Scientist: A lone histidine sits among the glutamates and aspartates of this site, on an RGS domain-containing protein from Blattoidea. We have a 94-residue minibinder for it.

The target sequence is MAGCSSCEQGGNTSPENVRRWTDKLSNVLFSSTARQKFHDYLESRELEHGQRLLEFWEKCDTFLIQAEKSEHHKQGWRLRSPEKKARSPTGSGTTRQRHQKTTMKQEAQLIVQFAGSEINFDSAQMQALYTAVESGERGAIVKAIIEAKQTAAEMLEDEGYHEFCQYLLKKQGLLEDRK

The starting binder is NSLADIRREARRLRRDLLEAADLFFAGDDSADDAFDRIENSGELSDFARSAARRVSRYIRRARDNRGDPKVRDQVRKYIDEEVRRVARLLAEEL

Co-folded model of the target and the binder:
């Protein structure tokens, strides 16, 4: 049985994908295949600030997915009191998750540190991020990170996305010329 | 097309962009004109002019926050990265 070579990454640049991806940036960001191609493009052109913005967007996305899973798990399936865990304040009871030594607040702190050193958010947005993380409140942290993720997406328009679109369209035109 | 020519262009680009940024942070209205001169300089490569346009756009997003000292550092970092990228692209054309 032939190993399915067609099982390679499905990240081809079909005319339909080029049209979708060049239509708007969100079509790229919400496709893991397109995001990888965009990342590879930014890296190949040494667009470092675009790379940092995309990296930040992905950190926010990962954080929000994990935050939603924690909320669902805590509210939907667990009726057992967390007080049992309070008597084991360290990782003695967190066998499989012991290697993840960070809390939600600590993960958010790392994201905000990255933003402060690598991203040019305005002072009001940086203050909102610092305030939300300092509060420790889940809802405030999630809201602030959602907003920062959105701002990073908007900034990516000028930090490599237009060039990426031109690249995709040129590549498509060259392939069609060979027919 | 020598490496010396590339390094000379990179140093000039960096100097000119930093000077225009200093005008911006001083609140000097001539900052836009300074960026326009770099963006349209016939003595610079297309890569350098394109980098100047990106720097100009980047710094304008910071207009309402130019009093924040971190913004100046962020702009300098951005300029250094763009200049380095221009030098790399010029070297690759050789």
């Amino acid at each position: 049985m032939a190993g399915c070579s067609s099982c390679e990454q499905g990240g081809n640049t079909s005319p339909e994908n080029v049209r979708r991806w060049t239509d708007k940036l969100s079509n790229v960001l919400f496709s893991s295949t397109a995001r990888q191609k965009f990342h590879d493009y930014l890296e190949s052109r040494e667009l470092e600030h675009g790379q940092r913005l995309l990296e930040f967007w992905e950190k926010c996305d990962t954080f929000l997915i994990q935050a939603e899973k924690s909320e669902h798990h805590k509210q939907g399936w667990r009726l057992r009191s967390p007080e049992k865990k309070a008597r084991s304040p360290t990782g003695s009871g967190t066998t499989r998750q012991r290697h993840q030594k960070t809390t939600m607040k600590q993960e958010a702190q790392l994201i905000v540190q990255f933003a402060g050193s690598e991203i040019n958010f305005d002072s009001a947005q940086m203050q909102a991020l610092y305030t939300a993380v300092e509060s420790g409140e889940r809802g405030a942290i999630v809201k602030a990170i959602i907003e920062a993720k959105q701002t990073a997406a908007e900034m990516l328009e000028d930090e490599g996305y237009h060039e990426f679109c031109q690249y995709l369209l040129k590549k498509q035109g060259l392939l069609e010329d060979r027919k | 097309n020598s490496l010396a020519d590339i390094r000379r262009e990179a140093r000039r680009l960096r100097r000119d962009l930093l000077e225009a940024a200093d005008l911006f942070f001083a609140g000097d209205d001539s900052a836009d004109d300074a960026f326009d001169r770099i963006e349209n300089s016939g003595e610079l490569s297309d890569f350098a002019r394109s980098a100047a346009r990106r720097v100009s756009r980047y710094i304008r997003r910071a207009r309402d926050n130019r009093g924040d000292p971190k913004v100046r550092d962020q702009v300098r970092k951005y300029i250094d990265e763009e200049v380095r990228r221009v030098a790399r692209l010029l070297a690759e054309e050789l």

Colleague: Every structure and outcome we discuss is computed by prediction, not measured. That histidine is the target's His49, and the binder faces the site with its third and fourth helices.

Scientist: The binder's Tyr58, in the third helix, rests against target Asn120. How does the Tyr58Phe variant bind compared with the start?

Colleague: About equally, by prediction, so the start remains the working design. Phenylalanine contacts target His49 and Asn120, hydrogen-bonding to the latter through backbone. The hydroxyl seems dispensable.

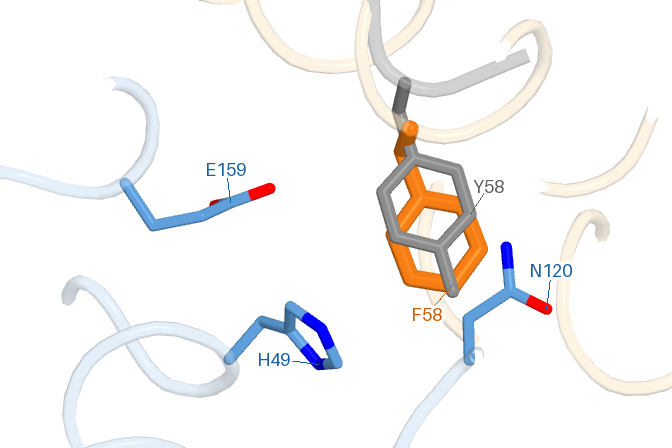
Tyr58Phe with target His49, Asn120 and Glu159, showing the old side chain gray, the new one orange and target residues blue. Dashes in these pictures mark polar contacts in a single prediction; the description keeps to bonds found in a majority of the models.

Scientist: Lys77, in the fourth helix, pairs with target Glu118 and hydrogen-bonds to Ser117's backbone, close to the like-charged Arg52. Does Lys77Phe outperform the working design?

Colleague: No, it is predicted to underperform, with no reliable placement on the target. A phenyl ring probably cannot replace those polar bonds.

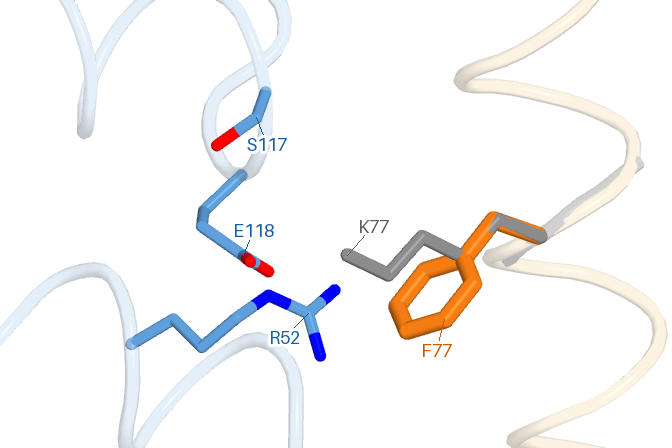
Lys77Phe overlaid near target Arg52, Ser117 and Glu118.

Scientist: Asn65, in a binder loop, lies against target Asp122 and Ser123. How does binding shift, if at all, with Asn65Leu?

Colleague: Predicted binding shifts downward, and the docking becomes uncertain. A hydrophobic side chain may suit this polar patch poorly.

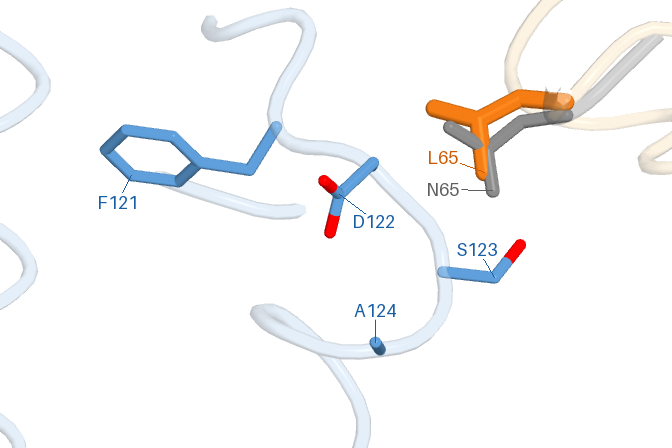
Asn65Leu overlaid near target Phe121, Asp122, Ser123 and Ala124.

Scientist: Arg57, in the third helix, touches target Asp158. Does Arg57Glu, together with Lys77Pro at the Glu118 salt bridge, make the association less stable?

Colleague: Yes, in the prediction, and no clear arrangement emerges. Glutamate could repel Asp158 and proline could disrupt the fourth helix, but their effects are inseparable here.

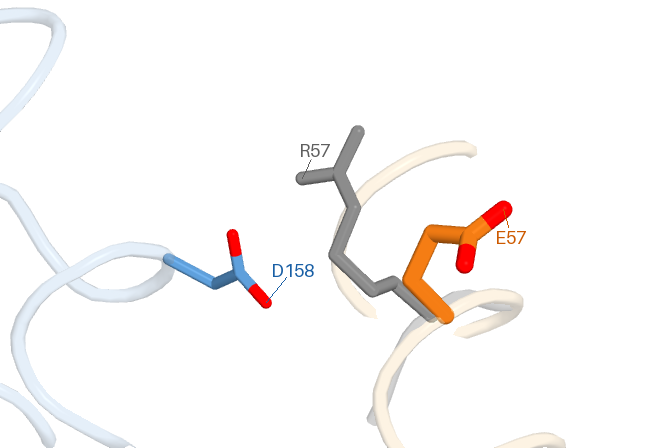
Arg57Glu overlaid near target Asp158.

Scientist: Tyr78, in the fourth helix, sits against target His49 and Glu159 and hydrogen-bonds to the latter. Say we introduce Tyr78Asn. Gain, loss or no real change?

Colleague: A predicted loss, with the binder's position unresolved. Asparagine is probably too small to replace the ring and reach Glu159.

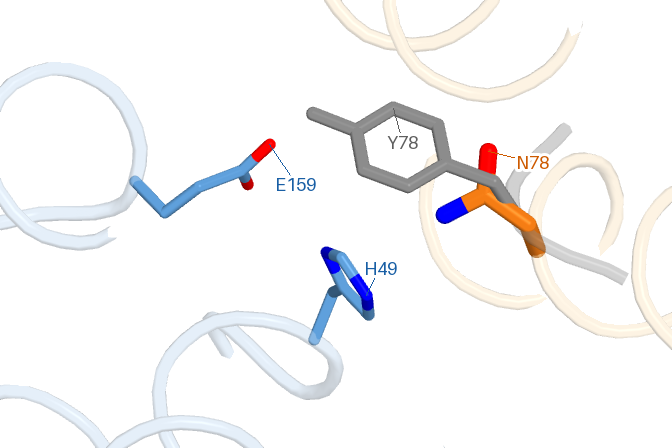
Tyr78Asn with target His49 and Glu159.

Scientist: Arg61, in the third helix, only grazes target Asn120, Met155 and Asp158. Would Arg61Glu improve, impair or maintain binding?

Colleague: It is expected to impair it, leaving no trustworthy complex. Even with little direct contact, charge reversal beside Asp158 may be costly.

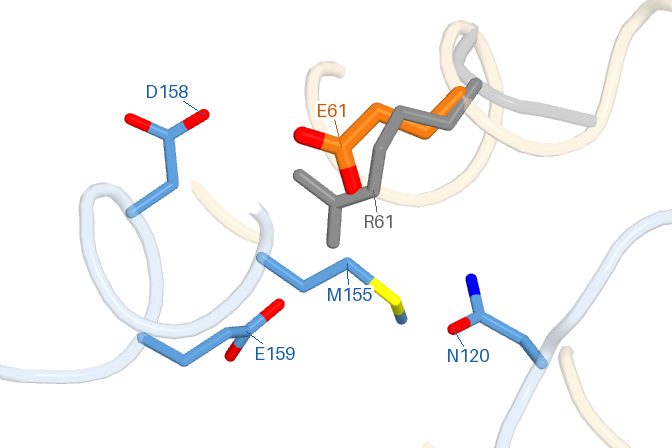
Arg61Glu overlaid near target Asn120, Met155, Asp158 and Glu159.

Scientist: Back to Tyr78, against target His49 and Glu159. How does Tyr78Glu compare with the working design?

Colleague: It is predicted to bind more weakly, without a settled orientation. Like asparagine, glutamate lacks the ring, which is probably the shared problem, and it may also repel Glu159.

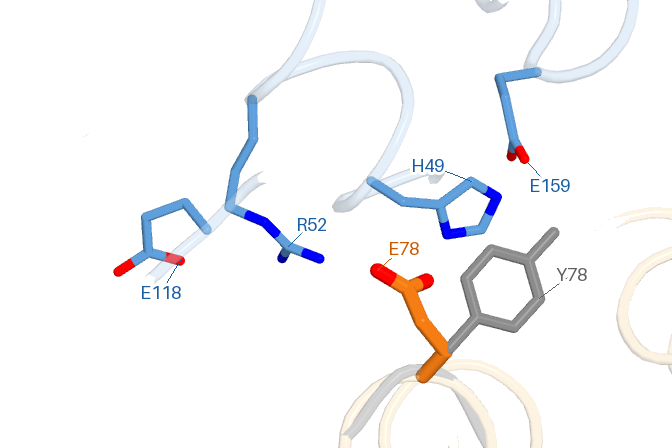
Tyr78Glu overlaid near target His49, Arg52, Glu118 and Glu159.

Scientist: Arg85, in the fourth helix, contacts target Glu46 and Leu47 and hydrogen-bonds to Arg45's backbone, despite their like charges. Is Arg85Ile the better binder?

Colleague: No, it is predicted to be worse, and its placement is doubtful. Isoleucine lacks the reach and hydrogen-bond donors that seem useful here.

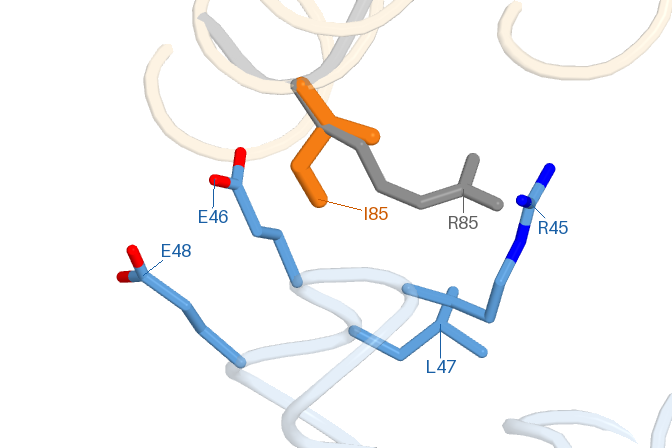
Arg85Ile overlaid near target Arg45, Glu46, Leu47 and Glu48.

Scientist: Arg54, in the third helix, forms a salt bridge with target Glu163, while Arg61 skims Asn120, Met155 and Asp158. Which way does binding move with Arg54Glu plus Arg61Tyr?

Colleague: Downward, in the prediction, with no dependable docking. Losing two positive charges against an acidic surface is a plausible cause, though neither mutation is isolated.

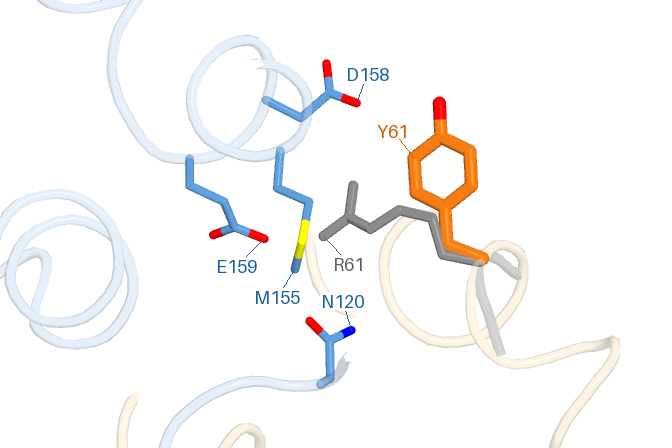
Arg61Tyr overlaid near target Asn120, Met155, Asp158 and Glu159.

Scientist: Take Arg57, against target Asp158, and Arg85, along Arg45 to Leu47. Does Arg57Pro with Arg85Trp destabilize the complex?

Colleague: Yes, it is predicted to, and the geometry becomes unclear. Proline may distort the third helix, or tryptophan may fail to replace arginine's polar contacts, or both.

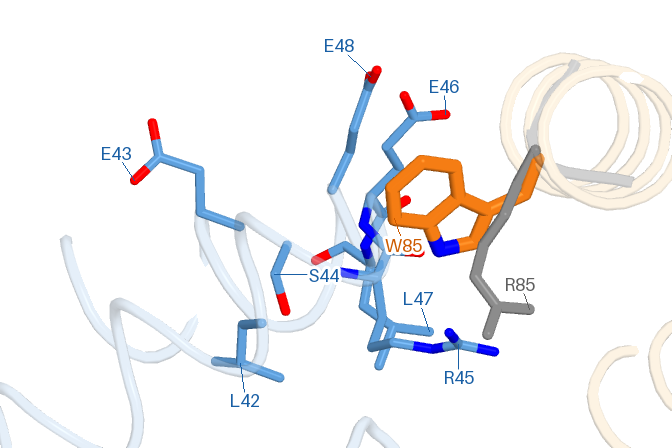
Arg85Trp overlaid near target Leu42 through Glu48.

Scientist: Glu82, in the fourth helix, just brushes target Leu47. With Glu82Lys, gain, loss or no real change?

Colleague: A predicted gain, and this becomes the working design. Lys82 pairs with target Glu159, and the binder shifts. Its Asp64 now hydrogen-bonds to target Ser123, and its Glu81 contacts target Leu47 and Glu48's backbone. Binder Arg57 loses its contact with Asp158, but two like-charge encounters also disappear, binder Lys77 with target Arg52 and binder Glu81 with target Glu48. Removing an acid near Glu159 probably helps.

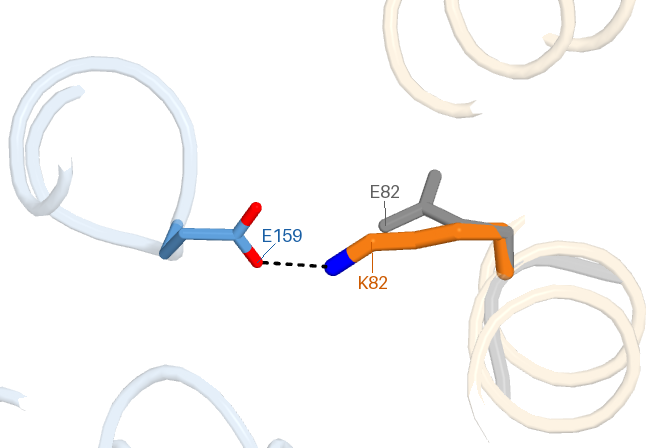
Glu82Lys with target Glu159, the old binder overlaid on the new pose.

Scientist: The binder's Asn65 now makes only slight contact with target Ser123. What is your estimate for Asn65Phe?

Colleague: Predicted binding is severely impaired, with no credible placement. As with leucine, hydrophobic bulk seems unwelcome here, though such slight contact hardly explains so large a drop.

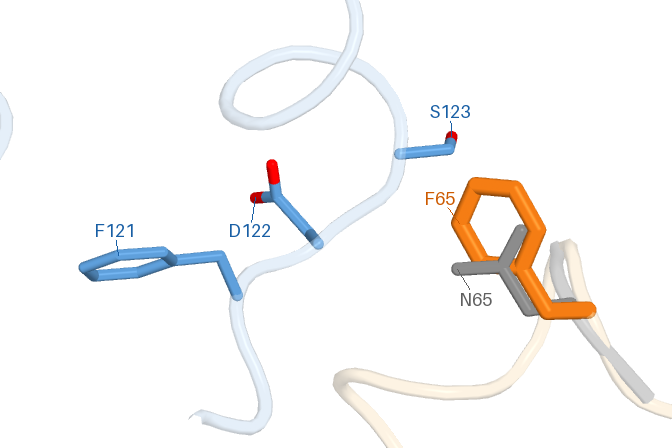
Asn65Phe overlaid near target Phe121, Asp122 and Ser123.

Scientist: In the fourth helix, Gln74 hydrogen-bonds to target Ser117's backbone and Glu92 pairs with target Arg45. How does the variant with Gln74Lys and Glu92Asp bind?

Colleague: More tightly than the working design, by prediction, so both mutations carry forward. Lys74 bonds to target Gly116's backbone, Asp92 keeps the Arg45 bridge, and binder Arg88 gains one with target Glu46. That extra pairing may help, but neither mutation can be credited alone.

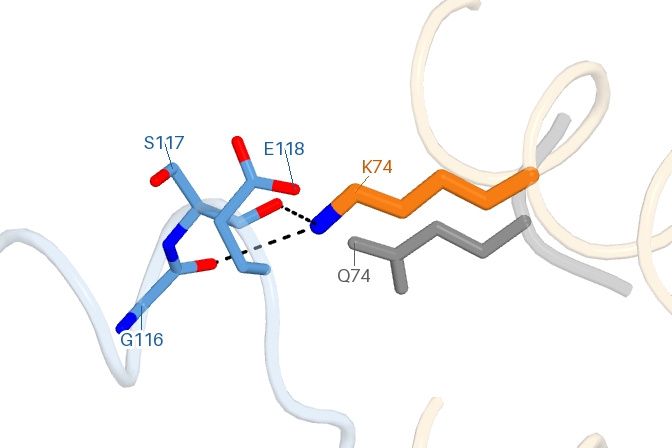
Gln74Lys with target Gly116, Ser117 and Glu118.

Scientist: Arg57 now forms a salt bridge with target Asp158. Does Arg57Met beat the working design?

Colleague: No, it is predicted to fall short. Methionine finds no lasting target contact, and binder Arg88 loses its bridge to Glu46. Positive charge seems to matter here, consistent with the earlier double variants.

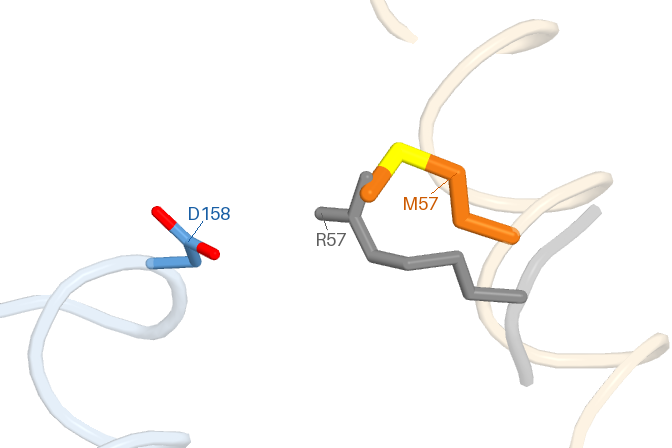
Arg57Met with target Asp158.

Scientist: Ala62, in the third helix, lightly touches target Asn120. Does binding shift with Ala62Ser?

Colleague: Not appreciably in the prediction, so alanine stays. Serine hydrogen-bonds to Asn120, but perhaps that merely replaces a bond to water.

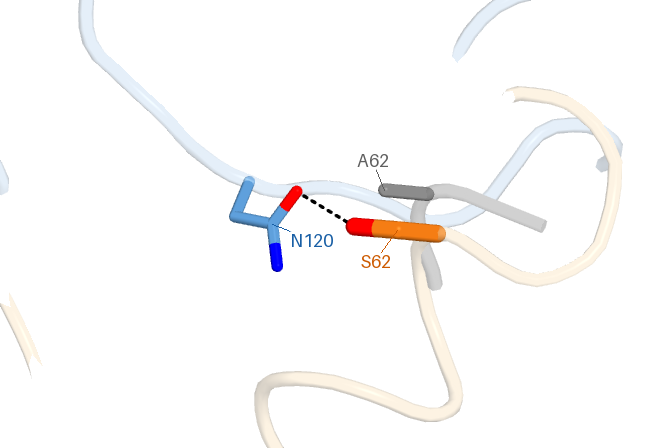
Ala62Ser with target Asn120.

Scientist: Lys74 bonds to target Gly116's backbone. Glu81, also in the fourth helix, lies against target Leu47 and Glu48 and bonds to the backbone of Glu48 and His49, near the like-charged Glu159. Is the association less stable with Lys74Phe and Glu81His?

Colleague: Yes, much less stable as modelled, with no convincing docking. Lost backbone hydrogen bonds are a likely cause, but either mutation could be responsible.

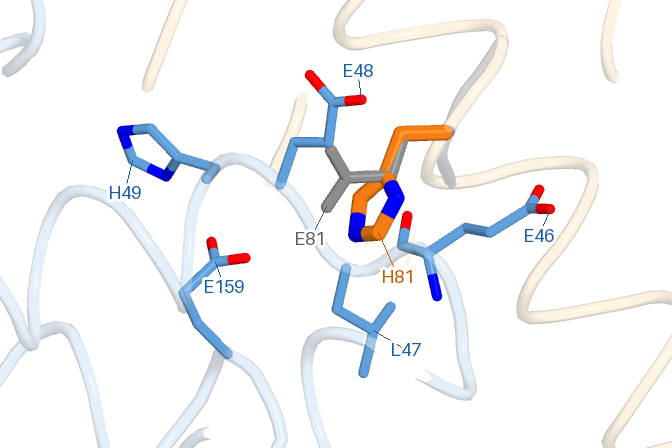
Glu81His overlaid near target Glu46 through His49 and Glu159.

Scientist: Lys82 has its salt bridge with target Glu159. Suppose we make Lys82Gln. Gain, loss or no real change?

Colleague: A large predicted gain, and we keep it. Gln82 scarcely contacts Glu159, which now pairs with binder Arg85, while binder Arg54 loses a hydrogen bond to target Asp158's backbone. So position 82 needs no positive charge. Both lysine and glutamine remove the original acid, and glutamine may also leave Glu159 free for Arg85.

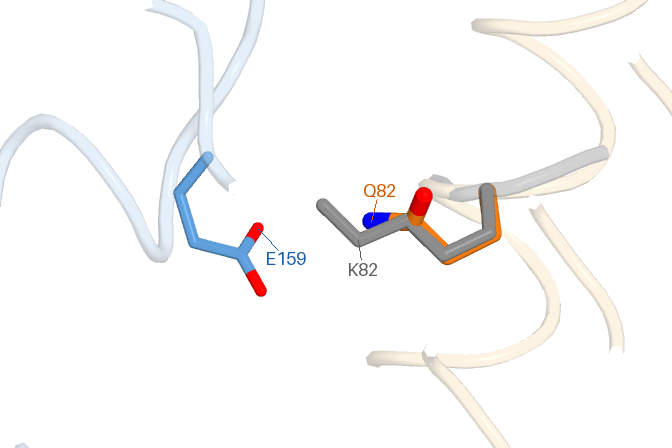
Lys82Gln with target Glu159.

Scientist: Which design is best overall?

Colleague: That one, carrying Gln74Lys, Glu82Gln and Glu92Asp relative to the start. It is predicted to bind far better, with a confidently modelled interface.

Its sequence is NSLADIRREARRLRRDLLEAADLFFAGDDSADDAFDRIENSGELSDFARSAARRVSRYIRRARDNRGDPKVRDKVRKYIDEQVRRVARLLADEL

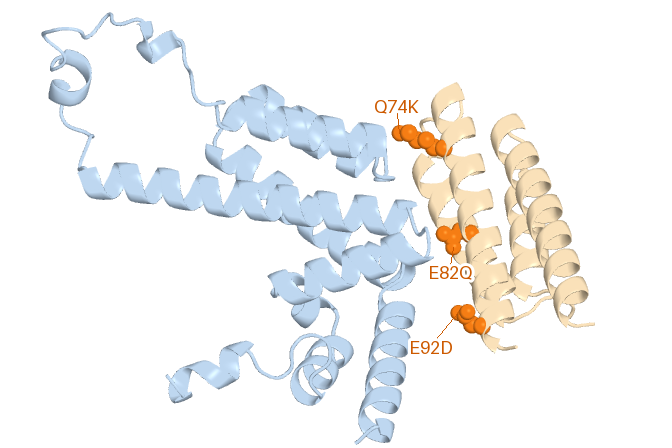
The final complex, target pale blue and binder pale orange, with side chains that differ from the start as orange spheres.

Scientist: So what does this target want from a binder?

Colleague: The predictions favor arginines facing its acids: binder Arg57 at Asp158, Arg85 at Glu159 and Glu163, and Arg88 at Glu46, with Arg54 and Arg61 retained nearby. Binder Asp92 answers the target's Arg45.

They also favor aromatic rings against target His49, with tyrosine at binder position 78 and tyrosine or phenylalanine at 58. Binder Lys74 and Glu81 hydrogen-bond to the target's backbone, and binder Asp64 to target Ser123. At position 82, neutral glutamine fares best of the residues tried.

They disfavor acids at binder positions 61, 78 and 82, hydrophobic replacements at 57, 65, 77 and 85, and probably proline within either contacting helix.